# Reshaping a minibinder against a Phenylobacterium CHRD domain

The starting design is a minibinder of two helices joined by a short loop, lying across a CHRD domain-containing protein from Phenylobacterium sp. Every structure and outcome here comes from computer prediction, with nothing measured at the bench.

Target: MKMRFAVAAAAAASLLAGQALAADTVLRASLSGAYEKPSRADPRGSGRVKVTIKDEKQVCWDLQTKDLPGATAAHIHRGGPNEAGSVAVALTPPDSNGHSQGCARVTAGVGRDLAADPRGYYVNVHTPAFPAGAIRGQLGN

Starting binder: DEEIRRDIVTLKRMKIEYVVSKKWLPEAEKNGNITEAAAASLRKWIKILKKAIPKAIKEIKRKEKKEKKKKKKQ

This is the structural model for those sequences.
């Protein structure tokens, strides 16, 4: 009549089950002036972005642009291809190396919708030469 | 003319982005949904759009007049 073994086994099983259910949503886009067409866009600039949605309430980004001088703004907008829509997340503008990284708090509705239908959202980067957008790309998994 | 059509589409997009950004920014600041650096960037961007829109309208009109003169010479 010894009781030592049964108590330890129950505790270990509970801890392992809890960790398997939580995952961030990771989205990516390739940005090009071609995706801003038919509007005027940058013929040479490009970019890549990783967007991570945490707990449907925080959006983090890692954006790298190339050949895009004078970038002044970057955003995630609601909208499919060839649409222009509301800002969902405002990013910090790319620095002198074309890099932008950070996080912003979003409403749970925006976080949930972005995770559920990423192709209904795009990232763009603005320059003074291309105020409607220099480069753009739709988000996706 | 493809250039004029492209400029008109670009103008329409600038107008949409101006209106939506100007409406969105104060709510985002109030609700804590924007960083301080991103808000400064967006505020500067709204000012750029405000100045660019009338310039784009004027340039489209200039190009339209030039296109009409070319058609009359043919």

The binder's first helix runs along the target's loops, with Arg13 forming a salt bridge to target Glu36, Met14 resting on target Pro131 and Ala132, and Trp24 covering target Val87 and Ala90. Around the turn, binder Asn31 and Asn33 hydrogen-bond to target Arg105. The second helix sets Leu42 and Trp45 against target His75, and Leu49 against target Pro131. Each variant is compared with the incumbent, the best design up to that point.

## 1. Arginine 13 to glutamine, isoleucine 34 to threonine

Predicted affinity is lower with this pair. Binder Gln13 still hydrogen-bonds to target Glu36 and Ser39 but, being neutral, cannot keep the salt bridge. In the binder's loop, the smaller Thr34 only grazes target Ala90, where isoleucine packed. Either loss could be responsible.

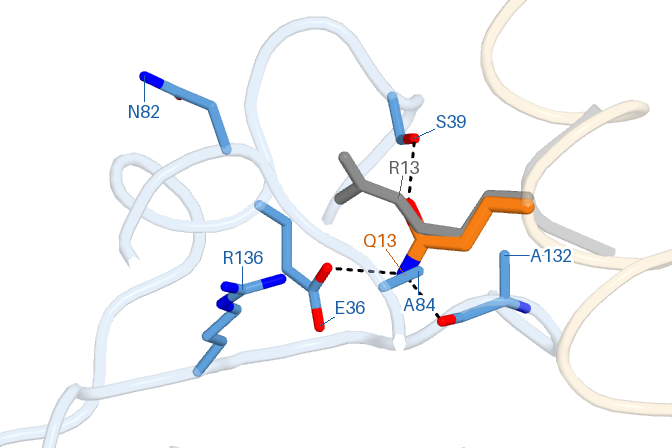
Arginine 13 to glutamine near target Glu36, Ser39 and Ala132, with the old side chain gray, the new one orange and target residues blue. Dashes in these pictures mark polar contacts in a single prediction; some don't hold up in repeat predictions, and the text doesn't count them.

## 2. Alanine 38 to phenylalanine

This substitution is expected to reduce affinity sharply. Ala38, on the binder's second helix, sits against target Ala90. The ring reaches more surface, from target Val87 to Ala90, but the binder shifts and its Arg13 loses the salt bridge. The site probably lacks room for such bulk.

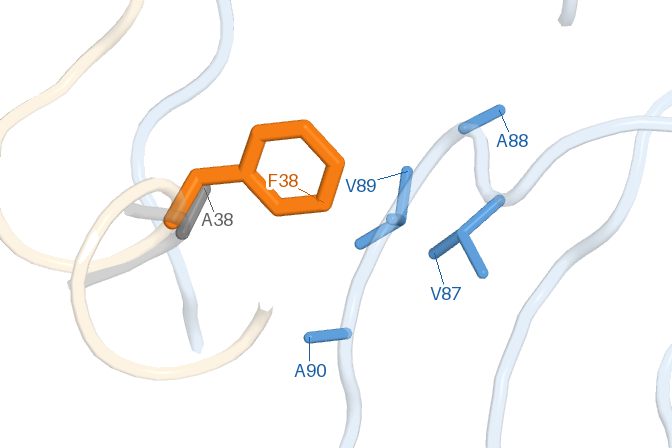
Alanine 38 to phenylalanine beside target Val87 to Ala90, with the old binder laid onto the new pose.

## 3. Alanine 38 to serine, serine 41 to isoleucine

The variant underperforms badly in silico, with no reliable placement on the target. Serine puts a polar group where the binder met target Ala90, while isoleucine lacks the hydroxyl that lets binder Ser41 bond to the backbone of target Thr72. Their effects cannot be separated.

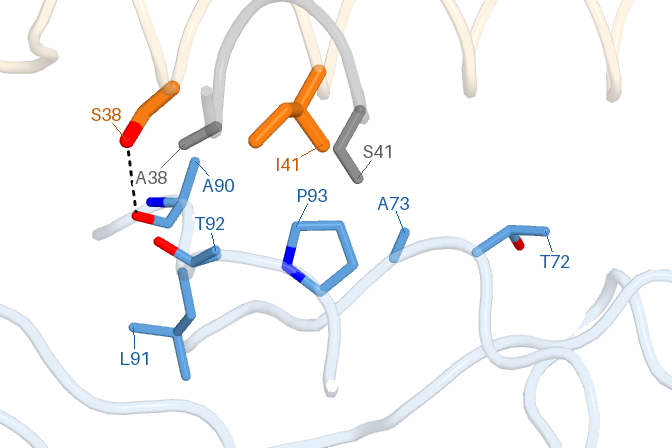
Alanine 38 to serine and serine 41 to isoleucine, near target Thr72, Ala90 and Pro93.

## 4. Asparagine 31 to aspartate

The predicted effect is negative. At the end of the binder's first helix, Asp31 keeps the backbone hydrogen bond to target Arg105 but gains no salt bridge. Binder Asn33 loses its own bond to that residue, and binder Ile16 leaves target Ala84. The added charge may unsettle the turn.

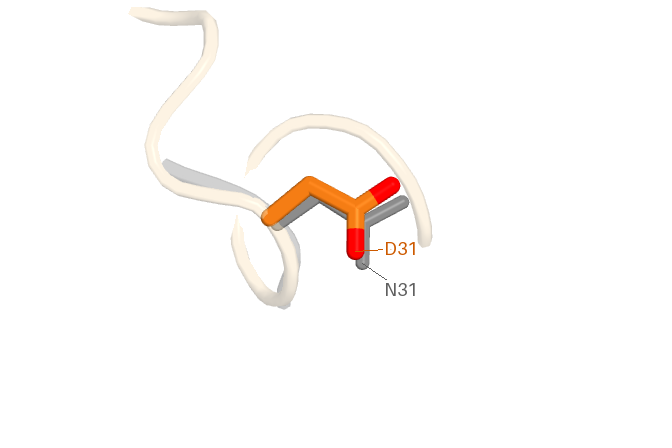
Asparagine 31 to aspartate, with no target residue near enough to draw.

## 5. Valine 9 to threonine, methionine 14 to glutamine

Together, these are predicted to destabilize the complex substantially. Both make the binder's first helix more polar. Thr9 still meets target Pro38, while Gln14 keeps target Ala132 but loses Pro131. Uncovering that nonpolar ring is a plausible cost, though neither substitution is tested alone.

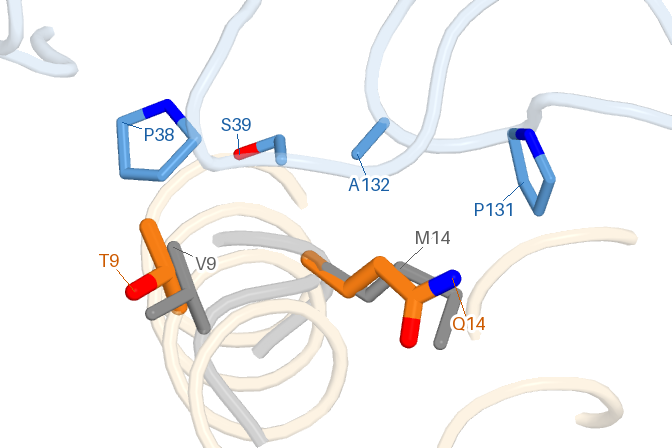
Valine 9 to threonine and methionine 14 to glutamine, with target Pro38, Ser39, Pro131 and Ala132.

## 6. Asparagine 31 to tyrosine, leucine 49 to arginine

Predicted affinity is far lower, and the binder's position becomes uncertain. The pair adds a large ring near the binder's turn and a charge where its second helix met target Pro131. Either could be disruptive.

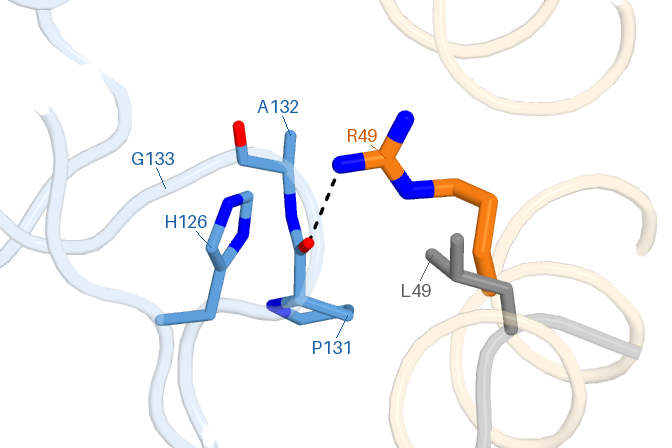
Leucine 49 to arginine near target His126, Pro131 and Ala132.

## 7. Glycine 32 to tyrosine

The predicted effect is strongly negative, leaving no dependable pose. Gly32, in the binder's loop, only brushes target Arg105, so lost contacts explain little. Glycine allows backbone angles that other residues resist, and the turn may need them.

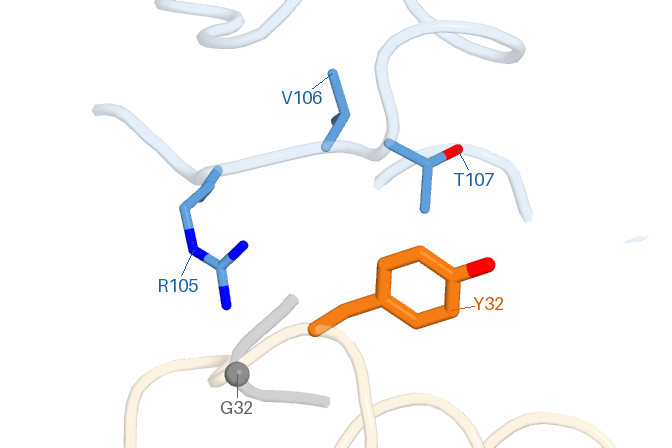
Glycine 32 to tyrosine near target Arg105, Val106 and Thr107, with the variant laid onto the earlier design's pose.

## 8. Alanine 37 to leucine

Predicted affinity is essentially unchanged. Ala37, on the binder's second helix, skims target Thr92 and Pro93. Leucine reaches far enough to pack on Thr92, while binder Ile16 loses target Ala84. This position seems to accept bulk without profiting, and the alanine stays.

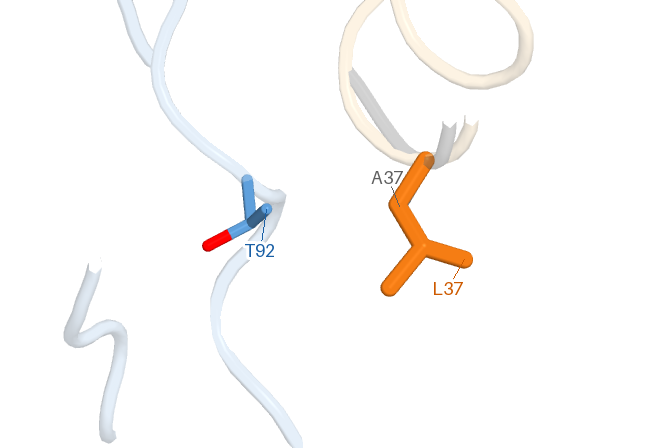
Alanine 37 to leucine beside target Thr92.

## 9. Leucine 49 to glutamate

This change is predicted to destabilize the complex severely, and no trustworthy pose emerges. Binder Leu49 lay against target Pro131, whose hydrocarbon ring offers a carboxylate no partner. The position appears to favor nonpolar packing.

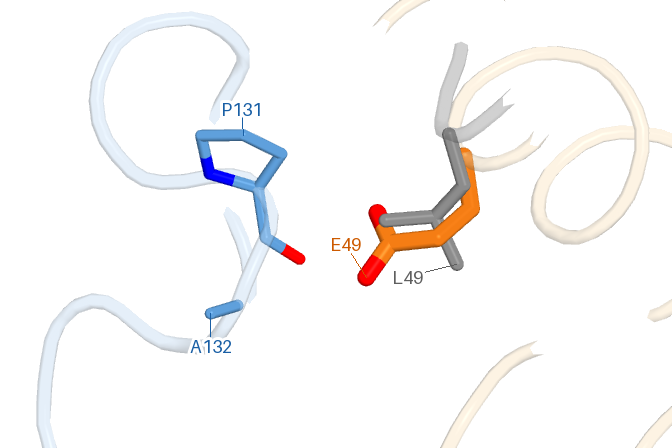
Leucine 49 to glutamate beside target Pro131 and Ala132.

## 10. Serine 21 to isoleucine, leucine 49 to valine

In silico, the pair underperforms by a wide margin and cannot be placed with confidence. Ser21, on the binder's first helix, had only slight contact with target Val87, and isoleucine may crowd that gap. Binder Val49 remains nonpolar but may fall short of target Pro131. Both residues also suit helices less well than leucine does, and the cause stays unresolved.

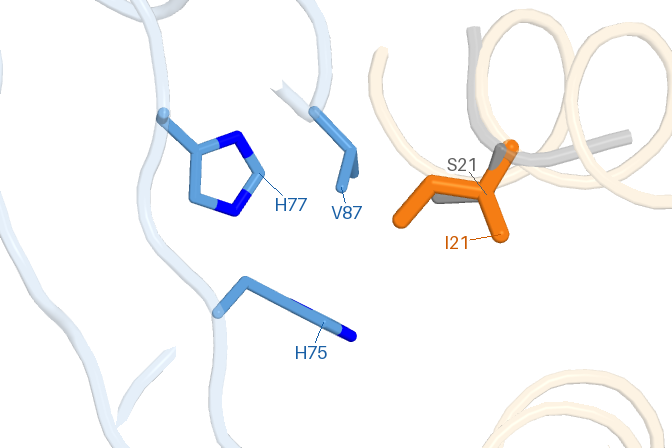
Serine 21 to isoleucine near target His75, His77 and Val87.

## 11. Isoleucine 34 to glutamine

Affinity is expected to fall steeply, with no settled pose. Ile34 gave the binder's loop a nonpolar contact with target Ala90. Both polar replacements, this one and the threonine in variant 1, accompany poorer outcomes, suggesting that hydrophobic packing helps seat the turn.

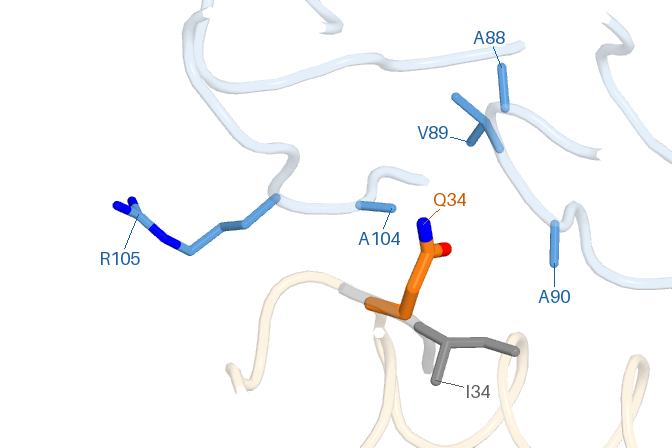
Isoleucine 34 to glutamine near target Ala88, Val89, Ala90 and Arg105.

## 12. Glutamate 17 to phenylalanine

This substitution is expected to enhance affinity. Glu17, midway along the binder's first helix, hovers over a histidine-rich patch with little contact. Phenylalanine packs on target His75, His77 and His126, and binder Arg13 gains a bond to the backbone of target Asn82. Binder Leu42 and Leu49 lose their packing, but replacing a poorly paired charge with a nonpolar side chain apparently outweighs that. The variant becomes the incumbent.

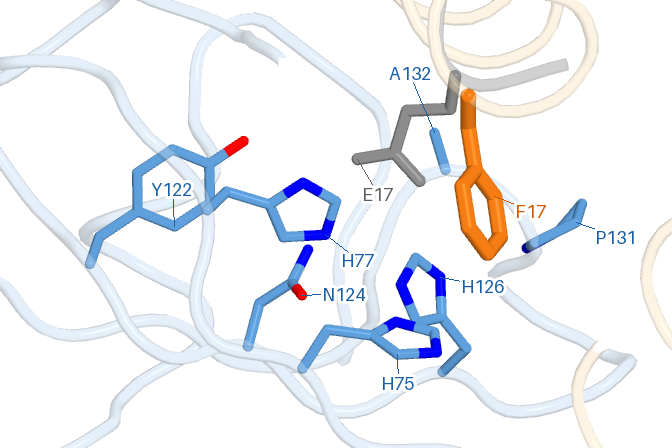
Glutamate 17 to phenylalanine among target His75, His77, Tyr122 and His126.

## 13. Arginine 6 to alanine, tryptophan 45 to leucine

Predicted affinity is higher with the two combined. Binder Arg6 packed on target Ser39 and Arg40, bringing positive charges together. With alanine there, that repulsion goes and binder Glu3 forms a salt bridge to target Arg40.

Binder Leu45 gives up tryptophan's hydrogen bond to target Thr72 and some packing, but still covers target Ala73, His126 and Pro131. Binder Phe17 trades target His75 for Ala84 and Ala132. Charge relief or a better fit could explain the gain, and both substitutions join Phe17 in the incumbent.

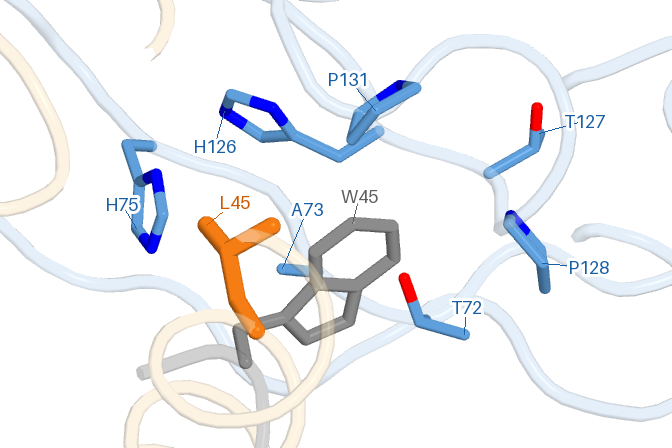
Tryptophan 45 to leucine near target Thr72, Ala73, His126 and Pro131.

## 14. Phenylalanine 17 to isoleucine

The predicted effect is roughly neutral. Binder Ile17 only skims target His77, His126 and Ala132, while binder Ile16 and Trp24 recover contacts elsewhere. The earlier gain may therefore owe more to removing glutamate than to the ring itself. The incumbent keeps Phe17.

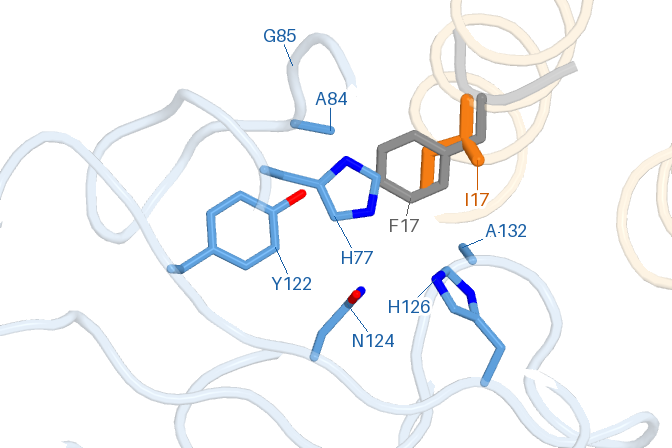
Phenylalanine 17 to isoleucine near target His77, Ala84, His126 and Ala132.

## 15. Methionine 14 to tyrosine, tryptophan 24 to leucine

The variant underperforms the incumbent in silico. Binder Tyr14 preserves the packing on target Pro131 and Ala132, but binder Leu24 hardly reaches target Val87 and leaves Ala90. Losing the broad indole is the more visible cost, although tyrosine could contribute.

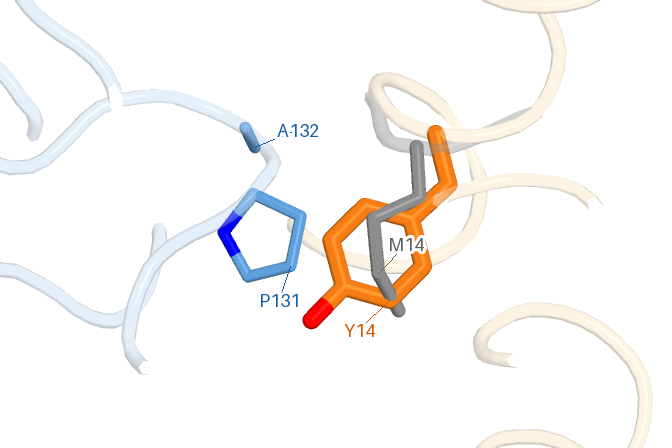
Methionine 14 to tyrosine beside target Pro131 and Ala132.

## 16. Glutamate 3 to asparagine, lysine 63 to leucine

Predicted affinity stays about level. Binder Asn3 swaps the salt bridge to target Arg40 for a backbone hydrogen bond, while binder Leu63 removes a positive charge near that arginine and makes no lasting contact. The effects may cancel, or both may be small. Neither substitution is kept.

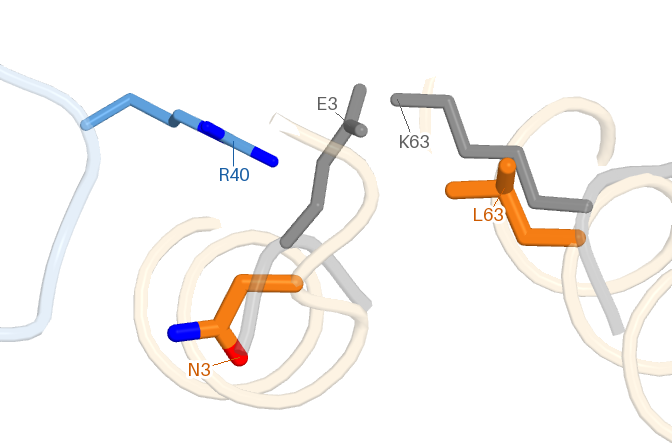
Glutamate 3 to asparagine and lysine 63 to leucine, with target Arg40.

## The final design

The best design is variant 13, which carries glutamate 17 to phenylalanine, arginine 6 to alanine and tryptophan 45 to leucine. It far outperforms the start in silico, and its interface is predicted with confidence.

Final binder: DEEIRADIVTLKRMKIFYVVSKKWLPEAEKNGNITEAAAASLRKLIKILKKAIPKAIKEIKRKEKKEKKKKKKQ

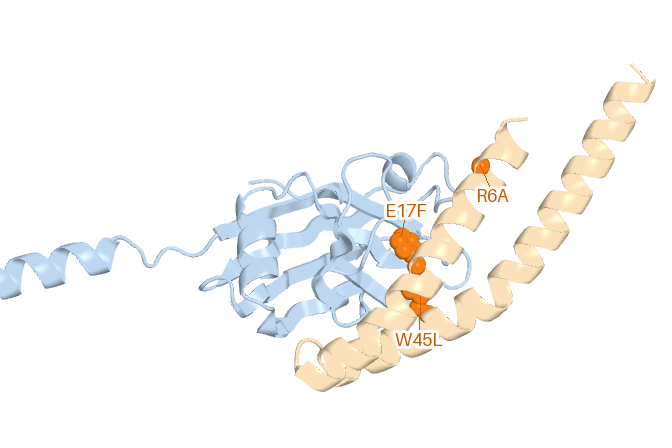
The final complex, with the target pale blue, the binder pale orange and the side chains that differ from the start as orange spheres.

## What this target wants

The predictions favor a nonpolar center, with phenylalanine or isoleucine at binder position 17, facing target His77 and His126, and binder Met14, Leu45 and Leu49 around target Pro131. Near target Ala90, they favor a hydrophobic residue at binder position 34, a small one at 38 and, less certainly, tryptophan at 24.

Polar contacts frame that center. Binder Arg13 pairs with target Glu36, binder Ser41 bonds to target Thr72, and binder Glu3 and Asp7 meet target Arg40, although Glu3 may be dispensable. The turn does best with its original Asn31 and Gly32.

The predictions argue against glutamate at binder positions 17 and 49, a polar side chain at 34, aspartate at 31 and bulky rings at 32 or 38. More tentatively, they favor leaving binder position 6 free of positive charge beside target Arg40.